Interviewer: The target is a MoaD/ThiS family protein from Micrococcales: MAMLIRYFAAASAATGIEEETLELERELTLGQLESLLGERHPGDAGSANRSTAGSGGPSGRIGGRRALSDVLTRCSFLRNGAATTDRSTVLAPTDSIDVLPPFAGG

The starting antibody Fv, with heavy (HC) and light (LC) chains each numbered sequentially, is: VH: QVQLVQSGAEVKKPGASVKVSCKASGYTSTNVFINWVRQAPGQGLEWMGEIFPGNGDTYYDEKFQGRVTMTRDTSISTAYMELSRLRSDDTAVYYCARSSLITGQGFLYWGQGTTVTVSS VL: DIQMTQSPSFLSASVGDRVTITCRASQSVGKSLAWYQQKPEKAPKRLIYKASTLASGVPSRFSGSGSGTEFTLTISSLQPEDFATYYCQQVLRLTETFGQGTKLEIK

The predicted pose of the binder on its target:
Amino acid sequence: MAMLIRYFAAASAATGIEEETLELERELTLGQLESLLGERHPGDAGSANRSTAGSGGPSGRIGGRRALSDVLTRCSFLRNGAATTDRSTVLAPTDSIDVLPPFAGG
Amino acid sequence: QVQLVQSGAEVKKPGASVKVSCKASGYTSTNVFINWVRQAPGQGLEWMGEIFPGNGDTYYDEKFQGRVTMTRDTSISTAYMELSRLRSDDTAVYYCARSSLITGQGFLYWGQGTTVTVSS
Amino acid sequence: DIQMTQSPSFLSASVGDRVTITCRASQSVGKSLAWYQQKPEKAPKRLIYKASTLASGVPSRFSGSGSGTEFTLTISSLQPEDFATYYCQQVLRLTETFGQGTKLEIK
């Protein structure tokens, strides 16, 4: 069974992709999905930011991608097109999930 | 190579609590579930609950709700199961087992089991 | 809450026999079903996952089939080391329930 994940704006920038399919064989909560996606897309923060983090001005062009876990803290989600924010929401392994950063940072 | 090593056997009196540990070695991904399964003498496997170490979320079978607490310490790759207000029918072997969200493979890795005996 | 029912509860067979154990779910679980072998005083060992995928290191005489609510585990030619109790488990829902078990005795 497969879950479709679509990434928008800063979330797409953090992952480097617009969508992916996760092969899942069980239910999970939205909170569990966030943790799974954050581990799957760690970005370059662990290695790329150590030596150059202090040089970043407003441009913020140091290293590679942001960790998705940082981006996710401000995201909202659509489950099969419907808004969901409750992290305890149970997701089916065949659901479609849209990851939407806030409009201001969007 | 993942191995799950559980704490040693326990003998308890009715009304006490027991806390069993399950230490994972070899691989430290937080995108797995740690499940707890018990088996009373001569009986089948009974799923008790799960913890998701990625965020600490737990989900318990209703039979154990209110008596079981599952926790983890990710810095030492260890999960814990505590069962309170023990009764003689809680005498069982308690297993930890690991499952993964991504592949849906059931429980590939099992601990060796911890015997808990509850007797007056 | 999905109930898993195995049949038979006990099975006696000879070396070389073909053995079939069935598992029924009270609601559809798709292919999210695993089979385990458990020998006395040992932890269960996974045999089959996704209803029909053979786990690494498991002999090819084991096979699984089914989807939805009915599943089978087959041992094509029973060996002496196959004496054990067998469990099915649904792994679709957050509450991951086991069947009651099938004890296989070798004559």

All structures and binding changes here come from computational prediction, not measurement.

What happens with LC Leu92Gly/Leu94Ile?

Designer: LC Leu92 shares a backbone hydrogen bond with target Glu27 and rests on target Pro93, while LC Leu94 lies against target Glu27 and Val90. Computed binding falls sharply. The variant cannot be placed reliably on the target; glycine may make this loop too flexible.

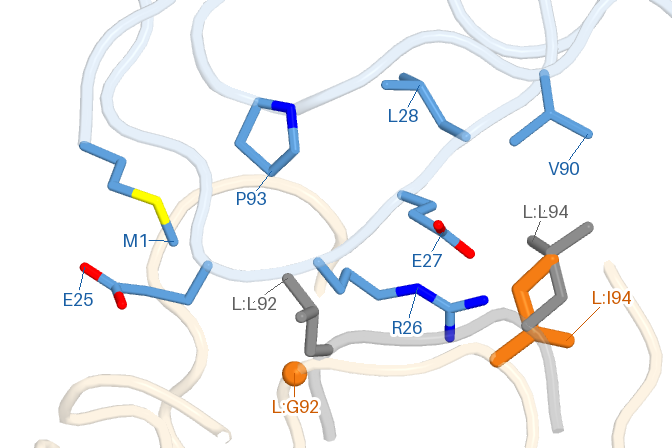
LC Leu92Gly/Leu94Ile near target Glu27, Val90 and Pro93, with old side chains gray, new ones orange and target residues blue. Here and below, any dashes link polar atoms that lie close in one sampled model; the description keeps to bonds found in a majority of the models.

Interviewer: And HC Asn31Gln with LC Glu96Pro, again from the start?

Designer: HC Asn31 touches target Leu36 and hydrogen-bonds to target Glu39; LC Glu96 forms a salt bridge with target Arg26. Computed binding goes up, making this the best design so far. The glutamine keeps only the Leu36 contact and the proline has no stable partner, so the contacts don't explain the gain.

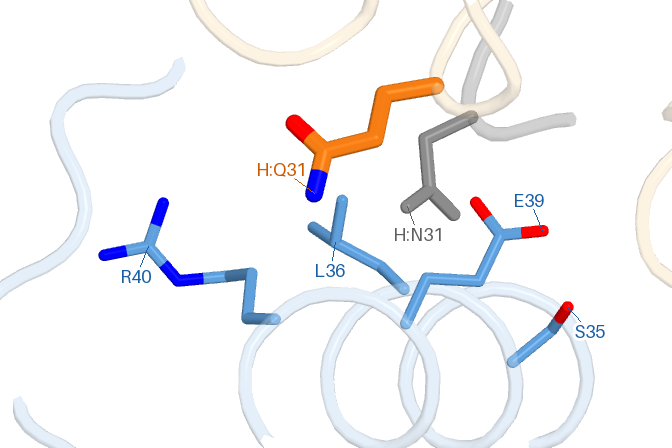
HC Asn31Gln beside target Ser35, Leu36 and Glu39.

Interviewer: Building on that, what about HC Asn55Gln with LC Leu92Lys?

Designer: HC Asn55 bonds to the target's Gly31 backbone and touches its Ser35; LC Leu92 has its backbone bond to target Glu27. The pair is predicted to weaken binding. Lysine keeps that bond and HC Asp57 gains a salt bridge to target Arg87, but glutamine loses the Gly31 bond, perhaps through its extra length.

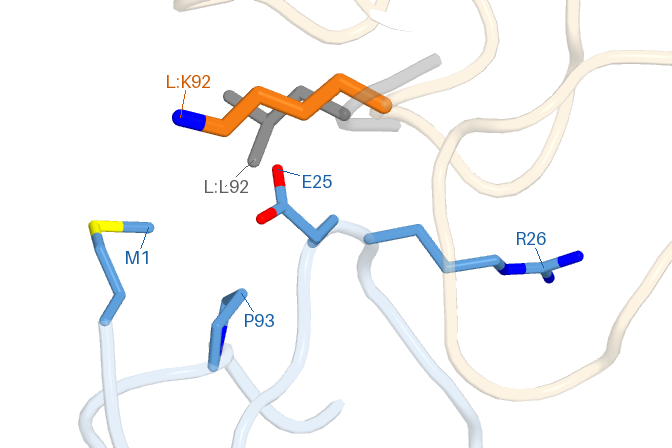
LC Leu92Lys near target Met1 and Pro93.

Interviewer: How does HC Phe52Leu/Thr103Arg fare?

Designer: HC Phe52 sits against target Ser35, and HC Thr103 grazes target Glu25. Computed binding hardly moves, so neither replacement is kept. Leucine only skims target Gln32 and Ser35, and arginine forms no salt bridge with Glu25 despite their opposite charges.

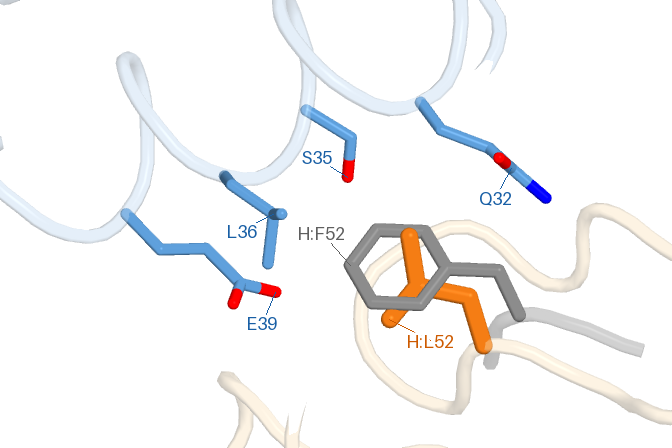
HC Phe52Leu beside target Gln32 and Ser35.

Interviewer: What about HC Asp57Arg with LC Leu92Val?

Designer: HC Asp57 lightly brushes target Thr29, Gly31 and Gln32, and LC Leu92 pairs with the target's Glu27 backbone. Computed binding goes down steeply. Yet arginine meets target Gly31 and forms a salt bridge with target Glu34, while valine keeps the backbone bond. The cause is unclear, though an exposed salt bridge often adds little.

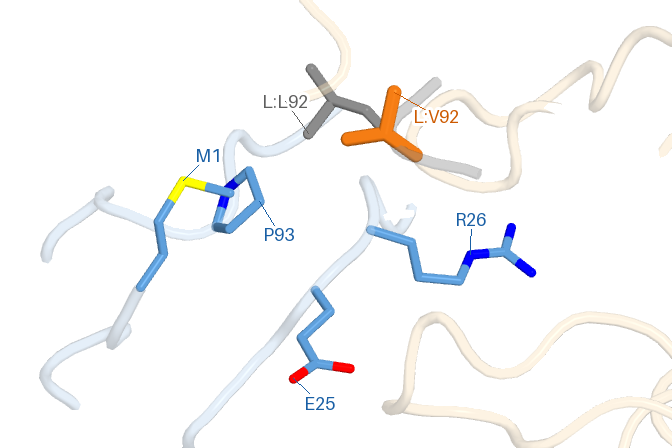
LC Leu92Val near target Met1 and Pro93.

Interviewer: And HC Leu101Pro with LC Leu94Arg?

Designer: HC Leu101 leans on target Arg26 and Leu28. LC Leu94 touches target Glu27, Leu28 and Val90, and its backbone bonds to Glu27. This round is predicted to strengthen binding greatly, and both replacements stay. Proline gains a backbone-to-backbone bond with target Glu25, possibly by stiffening its loop. Arginine retains the Glu27 bond and Val90 contact, although it approaches the target's similarly charged Arg26. HC Ser29 and Gln31 gain bonds to target Glu39 and Ser35, respectively.

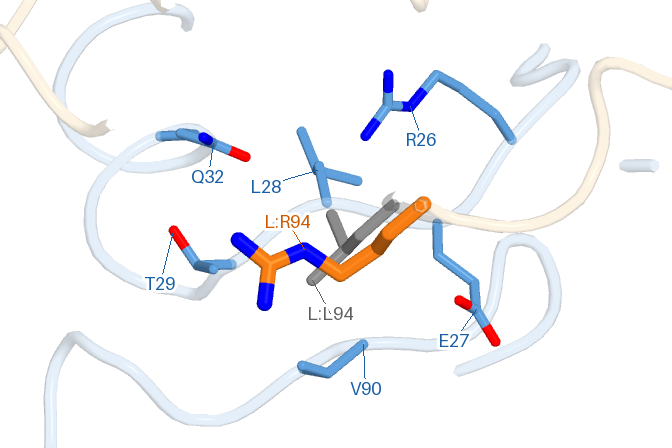
LC Leu94Arg among target Arg26, Glu27 and Val90.

Interviewer: What does HC Pro53Ile with LC Leu33Phe do?

Designer: Neither original residue consistently touches the target. Computed binding rises, giving a new best design so far. The new residues make no lasting contact either, so the effect may be indirect, through loop shape.

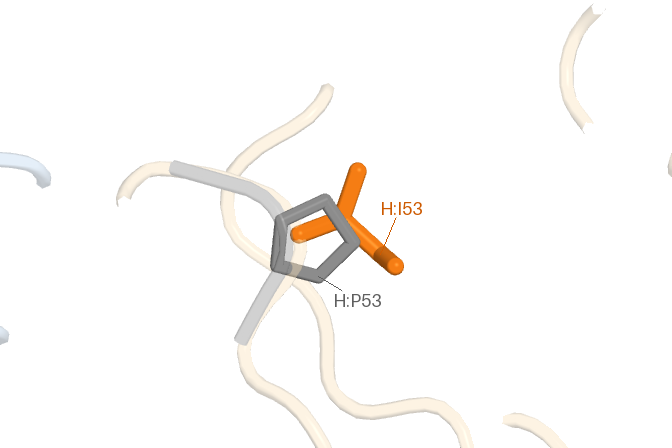
HC Pro53Ile, with no target residue close enough to draw.

Interviewer: From there, HC Glu50Asp with LC Ser32Arg?

Designer: HC Glu50 forms a salt bridge with target Arg26, and LC Ser32 bonds to the target's Glu25 backbone. Predicted binding is about the same, and neither is adopted. Aspartate preserves the bridge. Arginine adds a bond to the target's Leu24 backbone and contact with its Pro93, perhaps offset by the cost of immobilizing a long side chain.

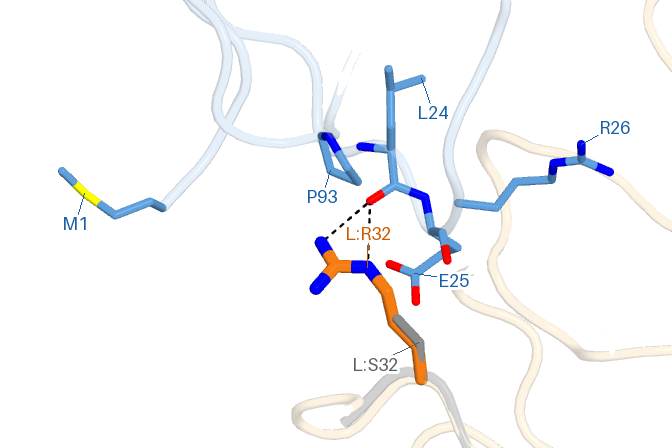
LC Ser32Arg near target Leu24, Glu25 and Pro93.

Interviewer: How about HC Phe33Tyr with LC Arg94Leu?

Designer: HC Phe33 lies against target Arg26, Leu28 and Gln32; LC Arg94 contacts target Glu27 and Val90. Computed binding holds level, so the design stays as it is. Tyrosine trades the Leu28 contact for a hydrogen bond to Gln32. Leucine keeps both of arginine's partners, suggesting that positive charge is not essential there.

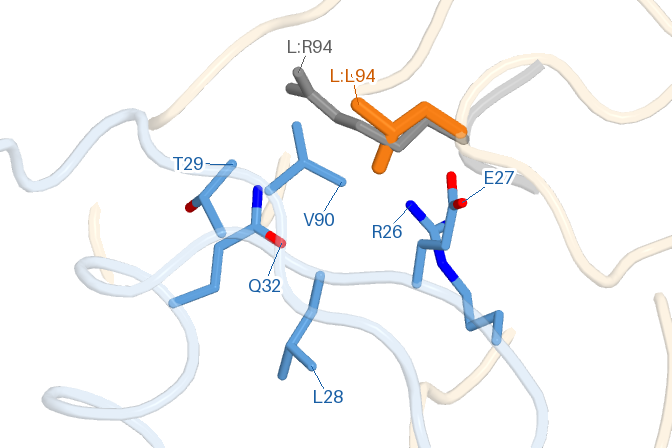
LC Arg94Leu beside target Glu27 and Val90.

Interviewer: What if LC Arg94Leu comes with HC Gln31Asn instead?

Designer: HC Gln31 now spans target Ser35, Leu36 and Glu39, bonding to Ser35 and the Leu36 backbone. Computed binding goes down. The shorter asparagine bonds to Glu39 but loses Ser35. Since LC Arg94Leu is tolerated in the previous round, glutamine's reach along this helix probably matters.

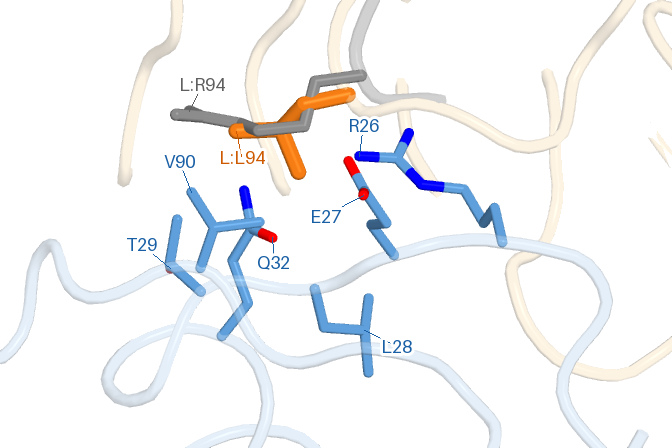
LC Arg94Leu near target Arg26, Glu27 and Val90.

Interviewer: And HC Phe33Glu/Asp57Thr?

Designer: The HC Phe33 ring covers target Arg26, Leu28 and Gln32, while HC Asp57 just reaches target Thr29 and Gln32. These replacements are predicted to weaken binding severely. Glutamate forms a salt bridge with Arg26 but gives up the ring's packing, threonine has no regular partner, and HC Gly106 loses its backbone bond to target Glu25. A charge pair seems a poor substitute for a broad ring.

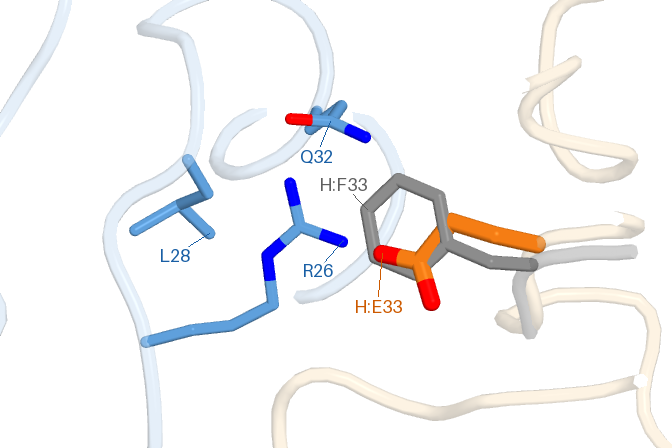
HC Phe33Glu facing target Arg26, Leu28 and Gln32.

Interviewer: What comes of HC Phe52Ala with LC Val91Asn?

Designer: HC Phe52 now rests on target Gln32, and LC Val91 on target Glu25. There is a large drop in computed binding. Asparagine adds a hydrogen bond to Glu25, but alanine scarcely reaches Gln32, and HC Asn55 loses its bond to target Gly31. Bulk at HC 52 may support that loop.

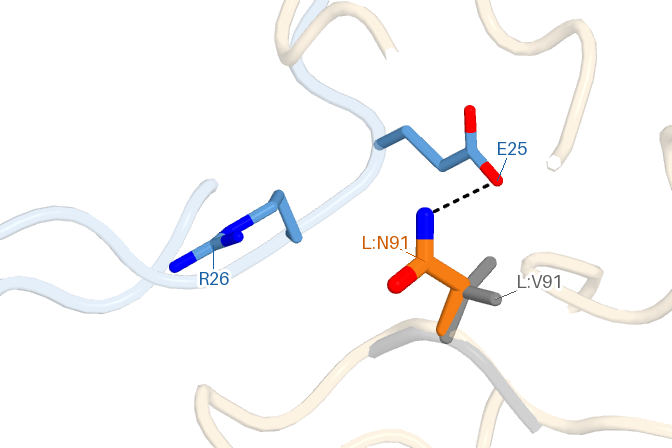
LC Val91Asn beside target Glu25 and Arg26.

Interviewer: And LC Val91Asn with HC Phe33Trp?

Designer: The valine touches target Glu25, and the phenylalanine target Arg26, Leu28 and Gln32. Computed binding is essentially unchanged, and neither is retained. Tryptophan keeps the ring's contacts, while asparagine only grazes the target. That points to HC Phe52Ala as the previous round's likelier problem, unless tryptophan masks a loss here.

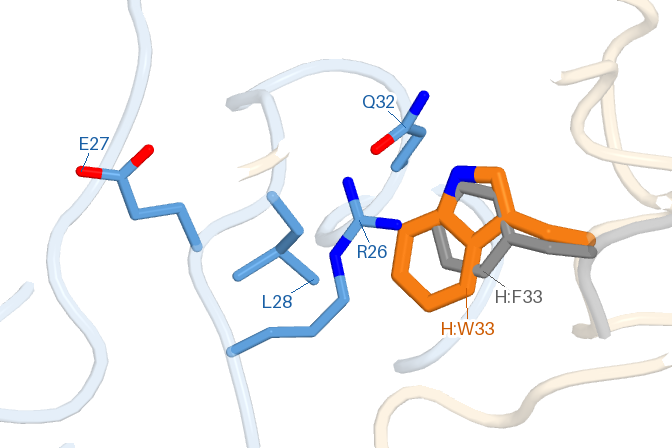
HC Phe33Trp facing target Arg26, Leu28 and Gln32.

Interviewer: What about LC Leu92Gln/Arg94Thr?

Designer: LC Leu92 now nestles against target Met1 and Pro93, and LC Arg94 against target Val90. Computed binding falls a long way. Both new residues keep backbone bonds to target Glu27, but those nonpolar contacts vanish, as does LC Arg93's salt bridge to Glu27. Hydrogen bonds alone appear insufficient for this loop.

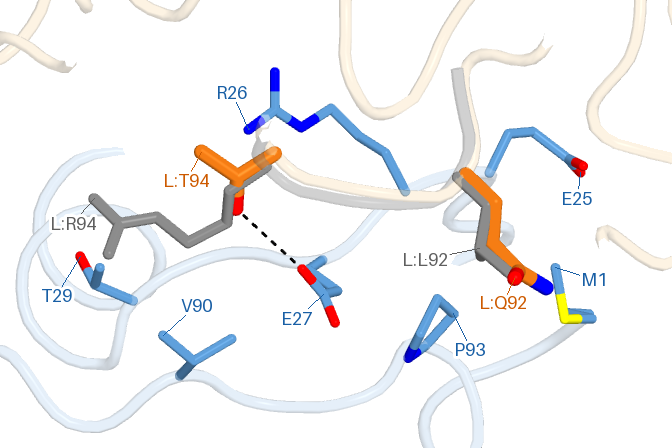
LC Leu92Gln/Arg94Thr near target Met1, Glu27, Val90 and Pro93.

Interviewer: How does HC Gln31His/Phe52Asp do?

Designer: Both original residues contact the target helix running through Gln32 to Glu39. The pair is predicted to weaken binding greatly. No dependable bound arrangement emerges, so any explanation is tentative, but aspartate removes bulk and brings negative charge toward an already acidic surface.

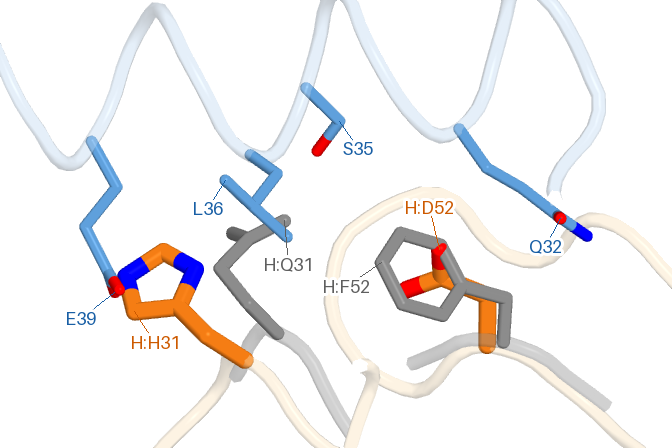
HC Gln31His/Phe52Asp laid onto the earlier design's pose, near target Gln32, Ser35, Leu36 and Glu39.

Interviewer: And HC Phe52Tyr with LC Arg94Trp?

Designer: HC Phe52 meets target Gln32; LC Arg94 touches target Val90 and bonds through its backbone to target Glu27. Computed binding goes down. Tyrosine keeps the Gln32 contact. Tryptophan spreads over target Glu27, Leu28, Thr29 and Val90 but loses the backbone bond, possibly because its bulk displaces the loop.

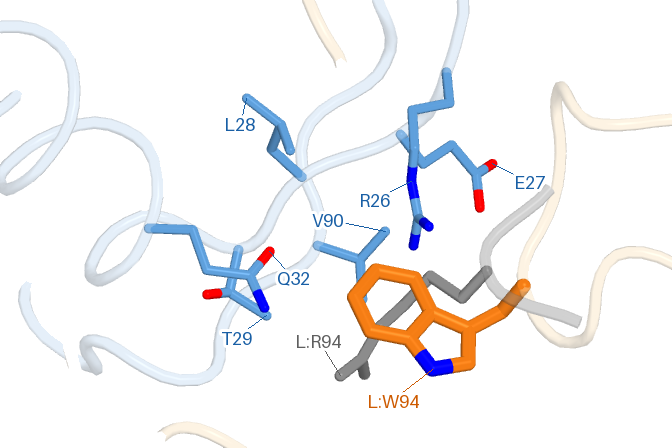
LC Arg94Trp among target Glu27, Leu28, Thr29 and Val90.

Interviewer: Which design comes out best overall?

Designer: The one carrying HC Asn31Gln/Pro53Ile/Leu101Pro and LC Leu33Phe/Leu94Arg/Glu96Pro. Its interface is confidently modelled, and its computed binding is far above the start's. Its sequence is: VH: QVQLVQSGAEVKKPGASVKVSCKASGYTSTQVFINWVRQAPGQGLEWMGEIFIGNGDTYYDEKFQGRVTMTRDTSISTAYMELSRLRSDDTAVYYCARSSPITGQGFLYWGQGTTVTVSS VL: DIQMTQSPSFLSASVGDRVTITCRASQSVGKSFAWYQQKPEKAPKRLIYKASTLASGVPSRFSGSGSGTEFTLTISSLQPEDFATYYCQQVLRRTPTFGQGTKLEIK

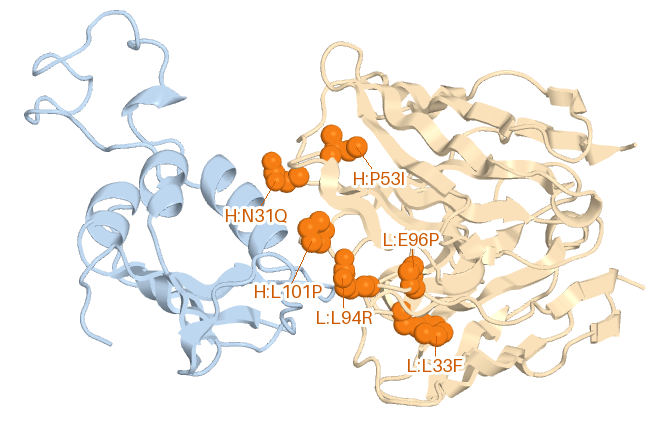
The whole final complex, with the target pale blue, the binder pale orange and side chains that differ from the start as orange spheres.

Interviewer: So what does this target want from a binder?

Designer: Along the target's Glu25 to Leu28 loop, the predictions favor backbone hydrogen bonds from HC Pro101, HC Gly106, LC 92 and LC 94. They pair an acidic HC 50 with target Arg26, and LC Arg93 with target Glu27. They also favor an aromatic ring at HC 33, leucine at LC 92, and arginine or leucine at LC 94 to reach target Val90. Against the target helix, they favor glutamine at HC 31, a bulky hydrophobic residue at HC 52 and asparagine at HC 55.

Because the replacements come in pairs, each preference is an inference. Still, the predictions argue against replacing LC Leu92, putting a small or acidic residue at HC 52, or giving up packing to gain a salt bridge or hydrogen bond.